The target was the gliding motility lipoprotein GldH from an unclassified Prevotella.

Target sequence: MRNLGLLTGIVMMILTACDGKVYDTYRHTSLEGWERNDTLCYDVAKMAQAGDYLVELGLRTDYDFPFVAITLIVDQTILPEGTTLRDTLDCRLVKTNSTQKTGGISCFEYNTEVRRLRLNANDSMHITVRHDMKRDILPGVSDVGISVRRMK

Starting binder sequence: SAALNEFIDRLFDFQQSDYAKRELRRAARRGEDLEEVGRRLLEDYFEGEDDISILDVEADYDEDDNVWYVIHTVRLEGEKPLLIEVQVDMNQ

Modelled complex:
Amino acid sequence: MRNLGLLTGIVMMILTACDGKVYDTYRHTSLEGWERNDTLCYDVAKMAQAGDYLVELGLRTDYDFPFVAITLIVDQTILPEGTTLRDTLDCRLVKTNSTQKTGGISCFEYNTEVRRLRLNANDSMHITVRHDMKRDILPGVSDVGISVRRMK
Amino acid sequence: SAALNEFIDRLFDFQQSDYAKRELRRAARRGEDLEEVGRRLLEDYFEGEDDISILDVEADYDEDDNVWYVIHTVRLEGEKPLLIEVQVDMNQ
């Protein structure tokens, strides 16, 4: 019983230290490449608090990615209302000689705002991401992430 | 490098250019060769820059979305080639 109370206290502290972040998940793409219109899905649990939320997208690429930018389509369905919001993002690749390290190989990370949303307590979201490049199988994209943070 | 980052920025700006998209759309409606028009537009955009080479221009039509894709392969001297994809919505 004493150890269970300590574990509960630790979990509560961890949750409050997240700077308003309520969701942060990366999905891997297929090892053979990311197929056009193959969607990545993210299920965001119910909001504990009403407020303004920032939705951001993260992108990890390797040196095989040949394009200057990637076009992504992000659909956000707010539940239980069922409203769907669509954003088309042109994510620019930034080449640097930086020491941005992910696992000791030369990988590039990009973060961009998707949108800001006003959400009610107990709203949840289903978010999907797909690419909209002409190339059916897109090489060099390793991970796509969604994060959600409460601003207020 | 600063030169490579500037090259990437300029390529992105061309990809997003309303002017380039309008010219390509006009050309497509006239039945002109979008690969030739796309090459000329990019040559003009980089006029006077001897360290930049246009390696290829390919145009593909997606009839489902009614969009032309004009894909340019471009190289800054000393760097690997990079691609840009100009998307020309024919519904405009």
């Amino acid at each position: 019983m004493r150890n269970l109370g300590l574990l509960t206290g630790i979990v509560m502290m961890i949750l409050t230290a997240c700077d308003g972040k309520v969701y942060d998940t990366y999905r891997h793409t297929s090892l053979e490449g990311w197929e056009r219109n193959d969607t990545l899905c993210y299920d965001v649990a119910k909001m504990a608090q009403a407020g303004d939320y920032l939705v951001e997208l993260g992108l990890r690429t390797d040196y095989d990615f040949p394009f200057v930018a990637i076009t992504l389509i992000v659909d956000q369905t707010i539940l239980p209302e069922g409203t769907t919001l669509r954003d088309t993002l042109d994510c620019r690749l930034v080449k640097t000689n930086s020491t941005q390290k992910t696992g000791g190989i030369s990988c590039f990370e990009y973060n961009t705002e998707v949108r800001r949303l006003r959400l009610n307590a107990n709203d949840s979201m289903h978010i999907t991401v797909r690419h909209d490049m002409k190339r059916d199988i897109l090489p060099g994209v390793s991970d796509v992430g969604i994060s959600v943070r409460r601003m207020k | 490098s600063a030169a490579l980052n500037e090259f990437i920025d300029r390529l992105f700006d061309f990809q997003q250019s309303d002017y380039a998209k309008r010219e390509l759309r006009r050309a497509a409606r006239r039945g002109e060769d979008l690969e030739e028009v796309g090459r000329r537009l990019l040559e003009d955009y980089f006029e006077g820059e001897d360290d930049i080479s246009i390696l290829d221009v390919e145009a593909d039509y997606d009839e489902d979305d009614n969009v032309w894709y004009v894909i340019h392969t471009v190289r800054l001297e000393g760097e690997k080639p990079l691609l840009i994809e100009v998307q020309v919505d024919m519904n405009q």

Every structure and every effect of a sequence change described here was predicted by computation, not measured.

With K80->P, the binder was predicted to come out level with the incumbent, the starting design. In a binder loop, K80 had hydrogen-bonded to the backbone of target Y63, whereas proline made no lasting contact. That bond seemed dispensable, but the change brought no gain and was dropped.

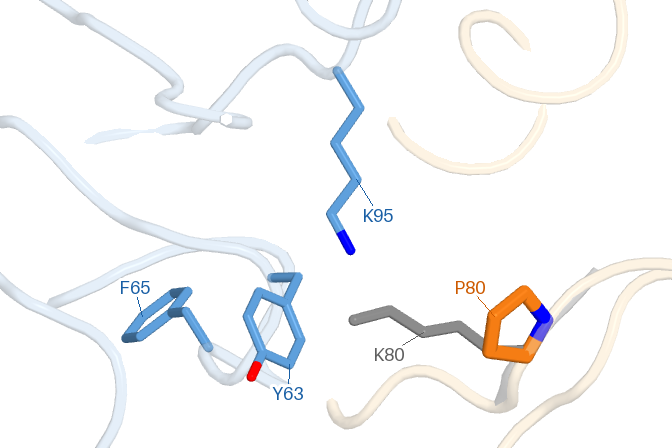
K80->P near target Y63, F65 and K95, with the old side chain gray, the new one orange and target residues blue. Here and below, any dashes link polar atoms that lie close in one sampled model; the description keeps to bonds found in a majority of the models.

For F12->V with Q87->N, the predicted binding verdict was much worse. F12, on the binder's first helix, had rested against target A69, D90 and R92, while Q87, on its third strand, had hydrogen-bonded to the backbone of target D132. The variant could not be placed reliably. Both replacements were shorter and may have fallen short of their partners, though neither could be blamed alone.

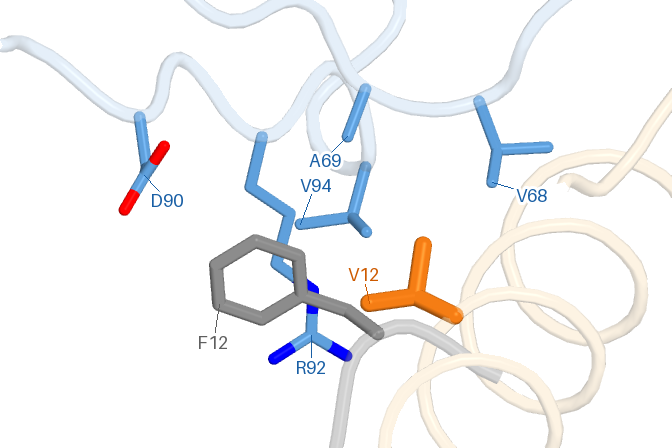
F12->V beside target V68, A69, D90, R92 and V94.

Compared with the incumbent, the binder carrying L83->D showed a loss of predicted affinity. This third-strand position kept its backbone hydrogen bonds to target P66 and V68 and still lay against P66 and F67. The likely cost was chemical: a charged carboxylate gives up favorable hydration when set against nonpolar rings.

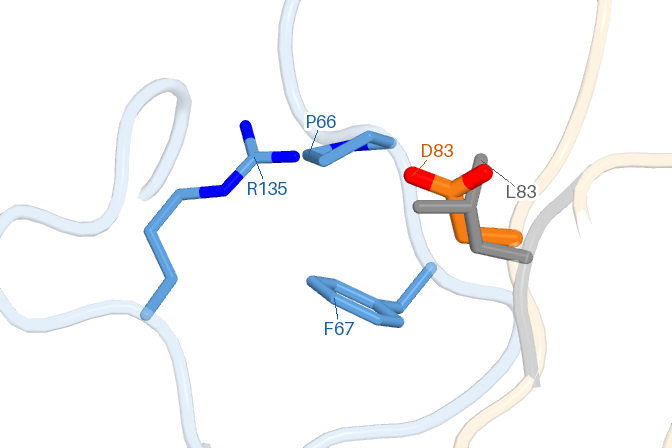
L83->D beside target P66, F67 and R135.

Tested next, I71->K fell far behind the incumbent in the prediction. I71, on the binder's second strand, had leaned on target K134, and the variant had no dependable docking position. Lysine probably replaced a nonpolar support with a repelling positive charge.

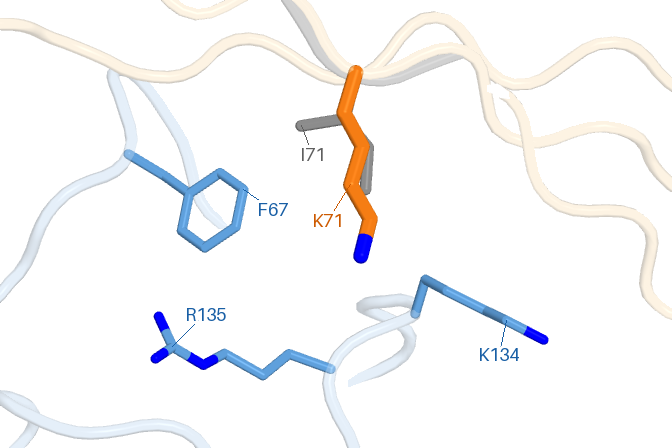
I71->K, laid onto the earlier design's pose, near target F67, K134 and R135.

The verdict on Y69->L with L83->M was weaker predicted binding. Second-strand L69 still touched target K134, and M83 preserved the leucine's contacts. Binder D62 and D65 gained salt bridges to K134, but binder D60 no longer rested on it, and binder E85 lost contact with target M133. The new bridges apparently did not make up for the altered packing, and the two changes could not be separated.

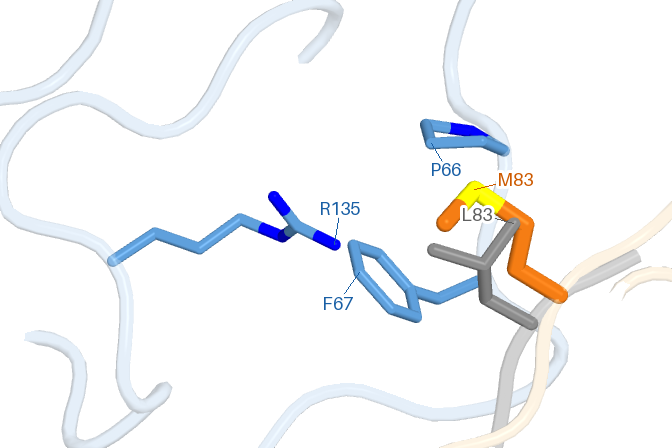
L83->M beside target P66, F67 and R135.

Relative to the incumbent, L11->Y with L82->M lowered the modelled affinity. Both leucines, on the first helix and third strand respectively, had touched target V68, as did their replacements. The hydrogen bond from binder K80 moved from the backbone of target Y63 to that of F65. These similar contacts did not explain the loss.

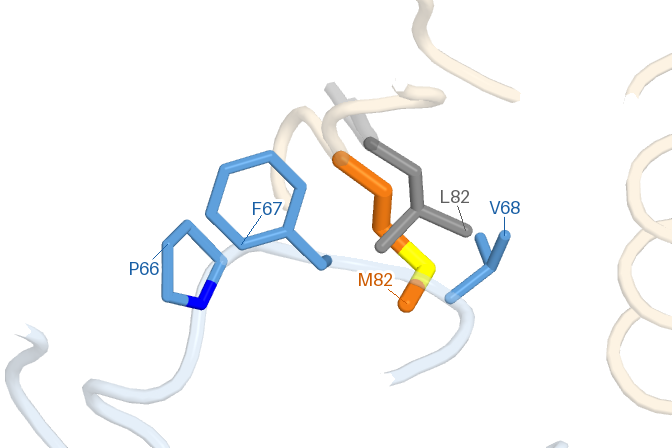
L82->M beside target P66, F67 and V68.

The variant with Q16->E was predicted to trail the incumbent by a wide margin. First-helix Q16 had lain against target D90 and hydrogen-bonded to it; with glutamate, no trustworthy complex emerged. The side chains are nearly identical in shape, so repulsion between two carboxylates was the likely cause.

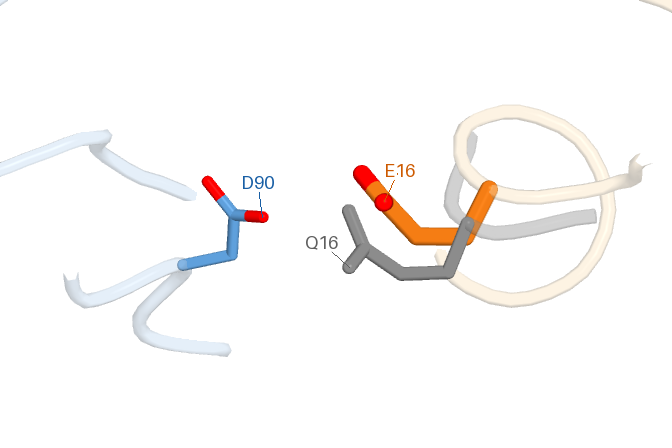
Q16->E beside target D90.

With S1->T and F12->S, binding was predicted to worsen. The binder's first residue had only grazed target N97, and threonine there had no persistent contact. S12 still reached target R92 but lost A69 and D90, and a new salt bridge from binder D13 to R92 did not rescue the variant. Together with the earlier valine, this suggested that position 12 needed a large side chain, although neither change was tested alone.

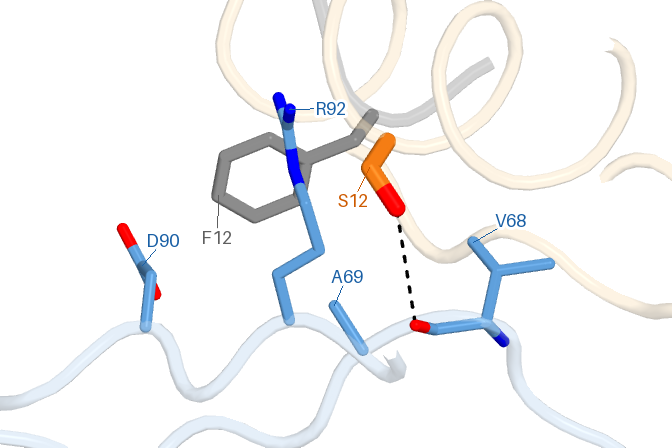
F12->S beside target V68, A69, D90 and R92.

Against the incumbent, the binder carrying Q16->M and F46->L showed a gain in predicted affinity, and it became the new incumbent. M16 gave up the hydrogen bond to target D90 but still lay against it, so a neutral side chain seemed acceptable there even without that bond. Position 46, on the binder's third helix, had no lasting target contact before or after. Any effect from it was probably indirect, and credit belonged to the pair.

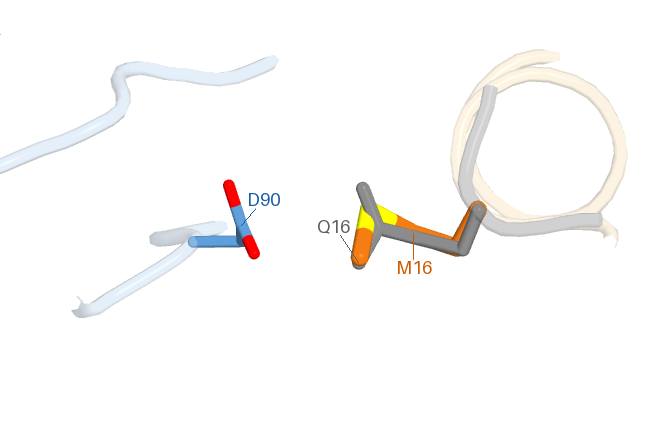
Q16->M beside target D90.

When N5->H and Q15->L were tested, the prediction came out about even with the incumbent, which stayed. Both first-helix positions were peripheral: position 5 went from brushing target K95 to brushing V94, and position 15 lost its faint contact with target V68 and A69. Gains elsewhere, including a salt bridge from binder D13 to target R92, may have been offset by losses such as binder L11 leaving V68.

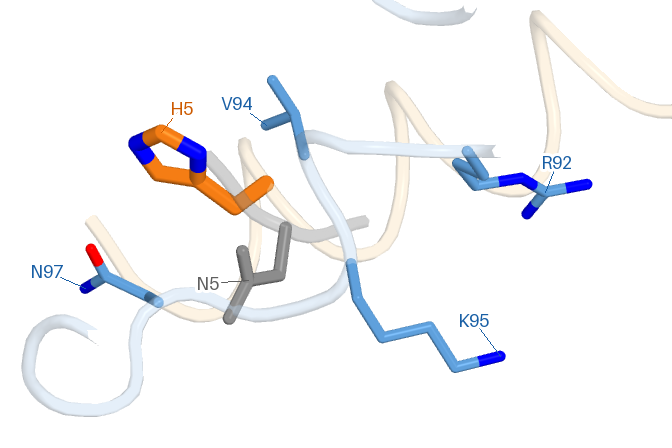
N5->H near target R92, V94, K95 and N97.

For L11->R with Y69->D, the computed verdict was far weaker binding. R11 still touched target V68, and D69 still touched target K134, but binder D60 and I71 lost their contact with that lysine. Binder D62 and D65 formed salt bridges to target R36, and D65 also paired with K134. Again, added charge pairs seemed a poor substitute for packing, whichever change was responsible.

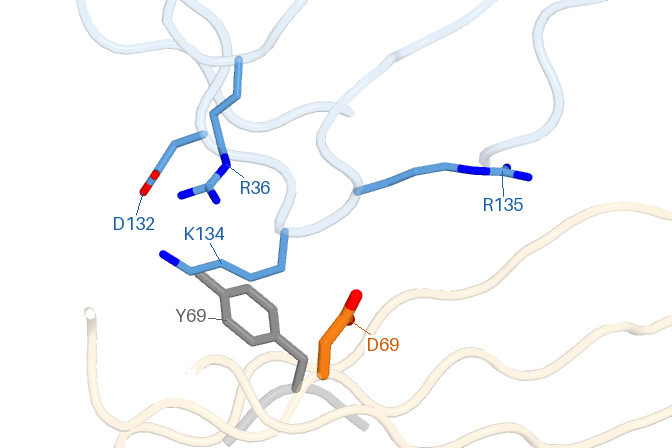
Y69->D near target R36, D132, K134 and R135.

Next to the incumbent, R26->E left predicted affinity essentially unchanged and was not kept. Neither side chain at this second-helix position engaged the target steadily, which probably explained why reversing the charge mattered so little.

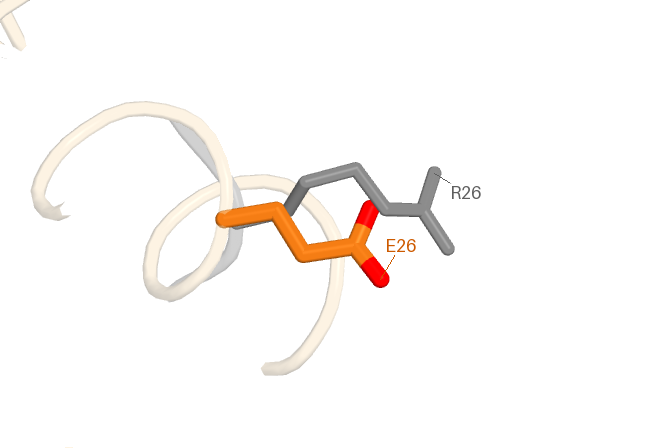
R26->E, with no target residue close enough to be drawn.

The variant combining L11->V and E85->W was modelled as finishing far behind the incumbent. L11 had covered target V68, while third-strand E85 had nestled against target F67, M133 and K134 and hydrogen-bonded to the K134 backbone. No convincing bound arrangement remained. Valine may have been too short, or tryptophan too bulky and unable to reproduce that bond.

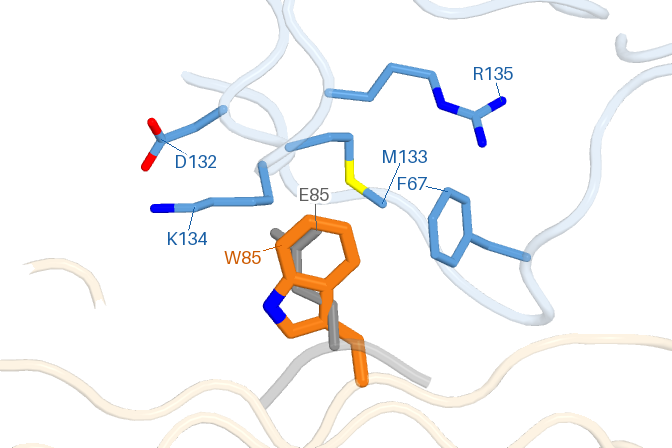
E85->W beside target F67, D132, M133, K134 and R135.

The predicted verdict for L82->S with E85->D was also much worse. S82 only skimmed target P66 and V68. D85 kept the charge but hardly reached target F67 and K134, and the hydrogen bond to the K134 backbone disappeared, as did the one from binder Q87 to target D132. Shortening both side chains probably loosened the third strand's fit.

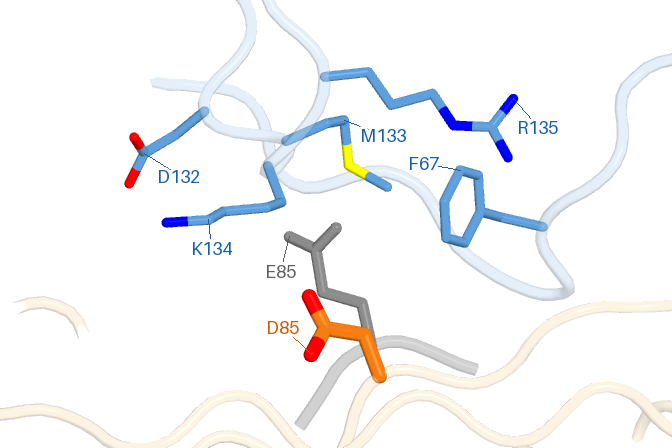
E85->D beside target F67, D132, M133, K134 and R135.

In comparison with the incumbent, I8->D with I84->F showed a large loss of predicted affinity. First-helix I8 had rested on target R92, whereas aspartate made only glancing contact with target V68 and V94. Third-strand F84 still touched V68. A charge near those valines, crowding by the ring, or both could have been responsible.

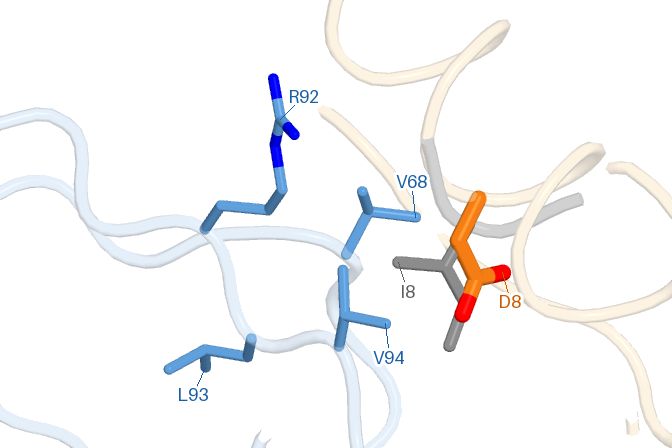
I8->D near target V68, R92, L93 and V94.

Tested alone, I84->T was predicted to come out ahead of the incumbent, and replaced it. Isoleucine had packed against target V68, while threonine only brushed F67 and V68. Elsewhere, binder I8 gained contact with target L93, and binder K80 formed a salt bridge with target D64. The smaller side chain may have let its neighbors settle better, although that bridge had also appeared in the much poorer F84 variant and could hardly explain the gain alone.

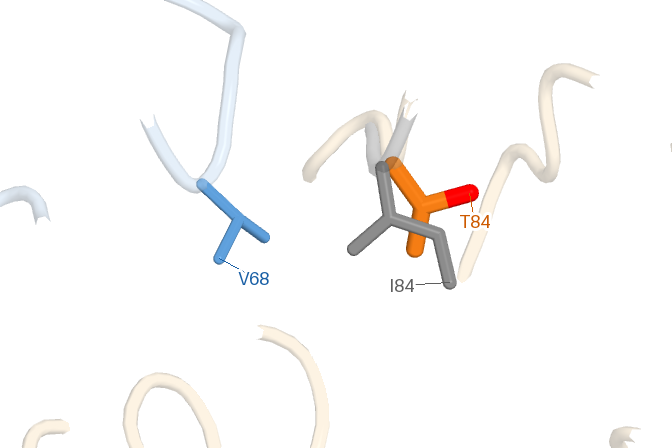
I84->T beside target V68.

The best design overall carried Q16->M, F46->L and I84->T. It was predicted to bind far better than the start, with a confidently modelled interface.

Final binder sequence: SAALNEFIDRLFDFQMSDYAKRELRRAARRGEDLEEVGRRLLEDYLEGEDDISILDVEADYDEDDNVWYVIHTVRLEGEKPLLTEVQVDMNQ

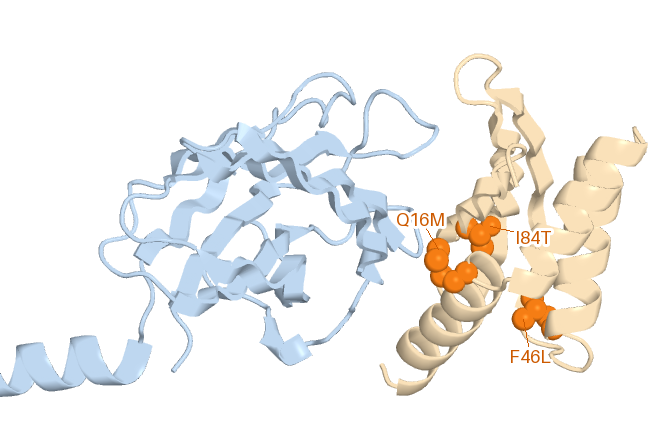
The whole final complex, with the target pale blue, the binder pale orange and side chains that differ from the start as orange spheres.

For this target, the predictions favored a binder strand that paired through L83 with the backbone of target P66 and V68, with leucines at binder positions 11, 82 and 83 covering the nonpolar patch from P66 to V68 and a modest threonine at 84. On the first helix, they favored nonpolar I8, a large F12 against target A69, D90 and R92, and a neutral residue at 16; binder D9 also paired with R92, though it was never varied. Around target K134, they favored packing by binder Y69 and I71, with the full reach of E85 and Q87 to bond to the target backbone. Several of these preferences rested on paired changes. The clearest things to avoid were a negative charge facing target D90, a positive charge facing K134, and a carboxylate against P66 and F67.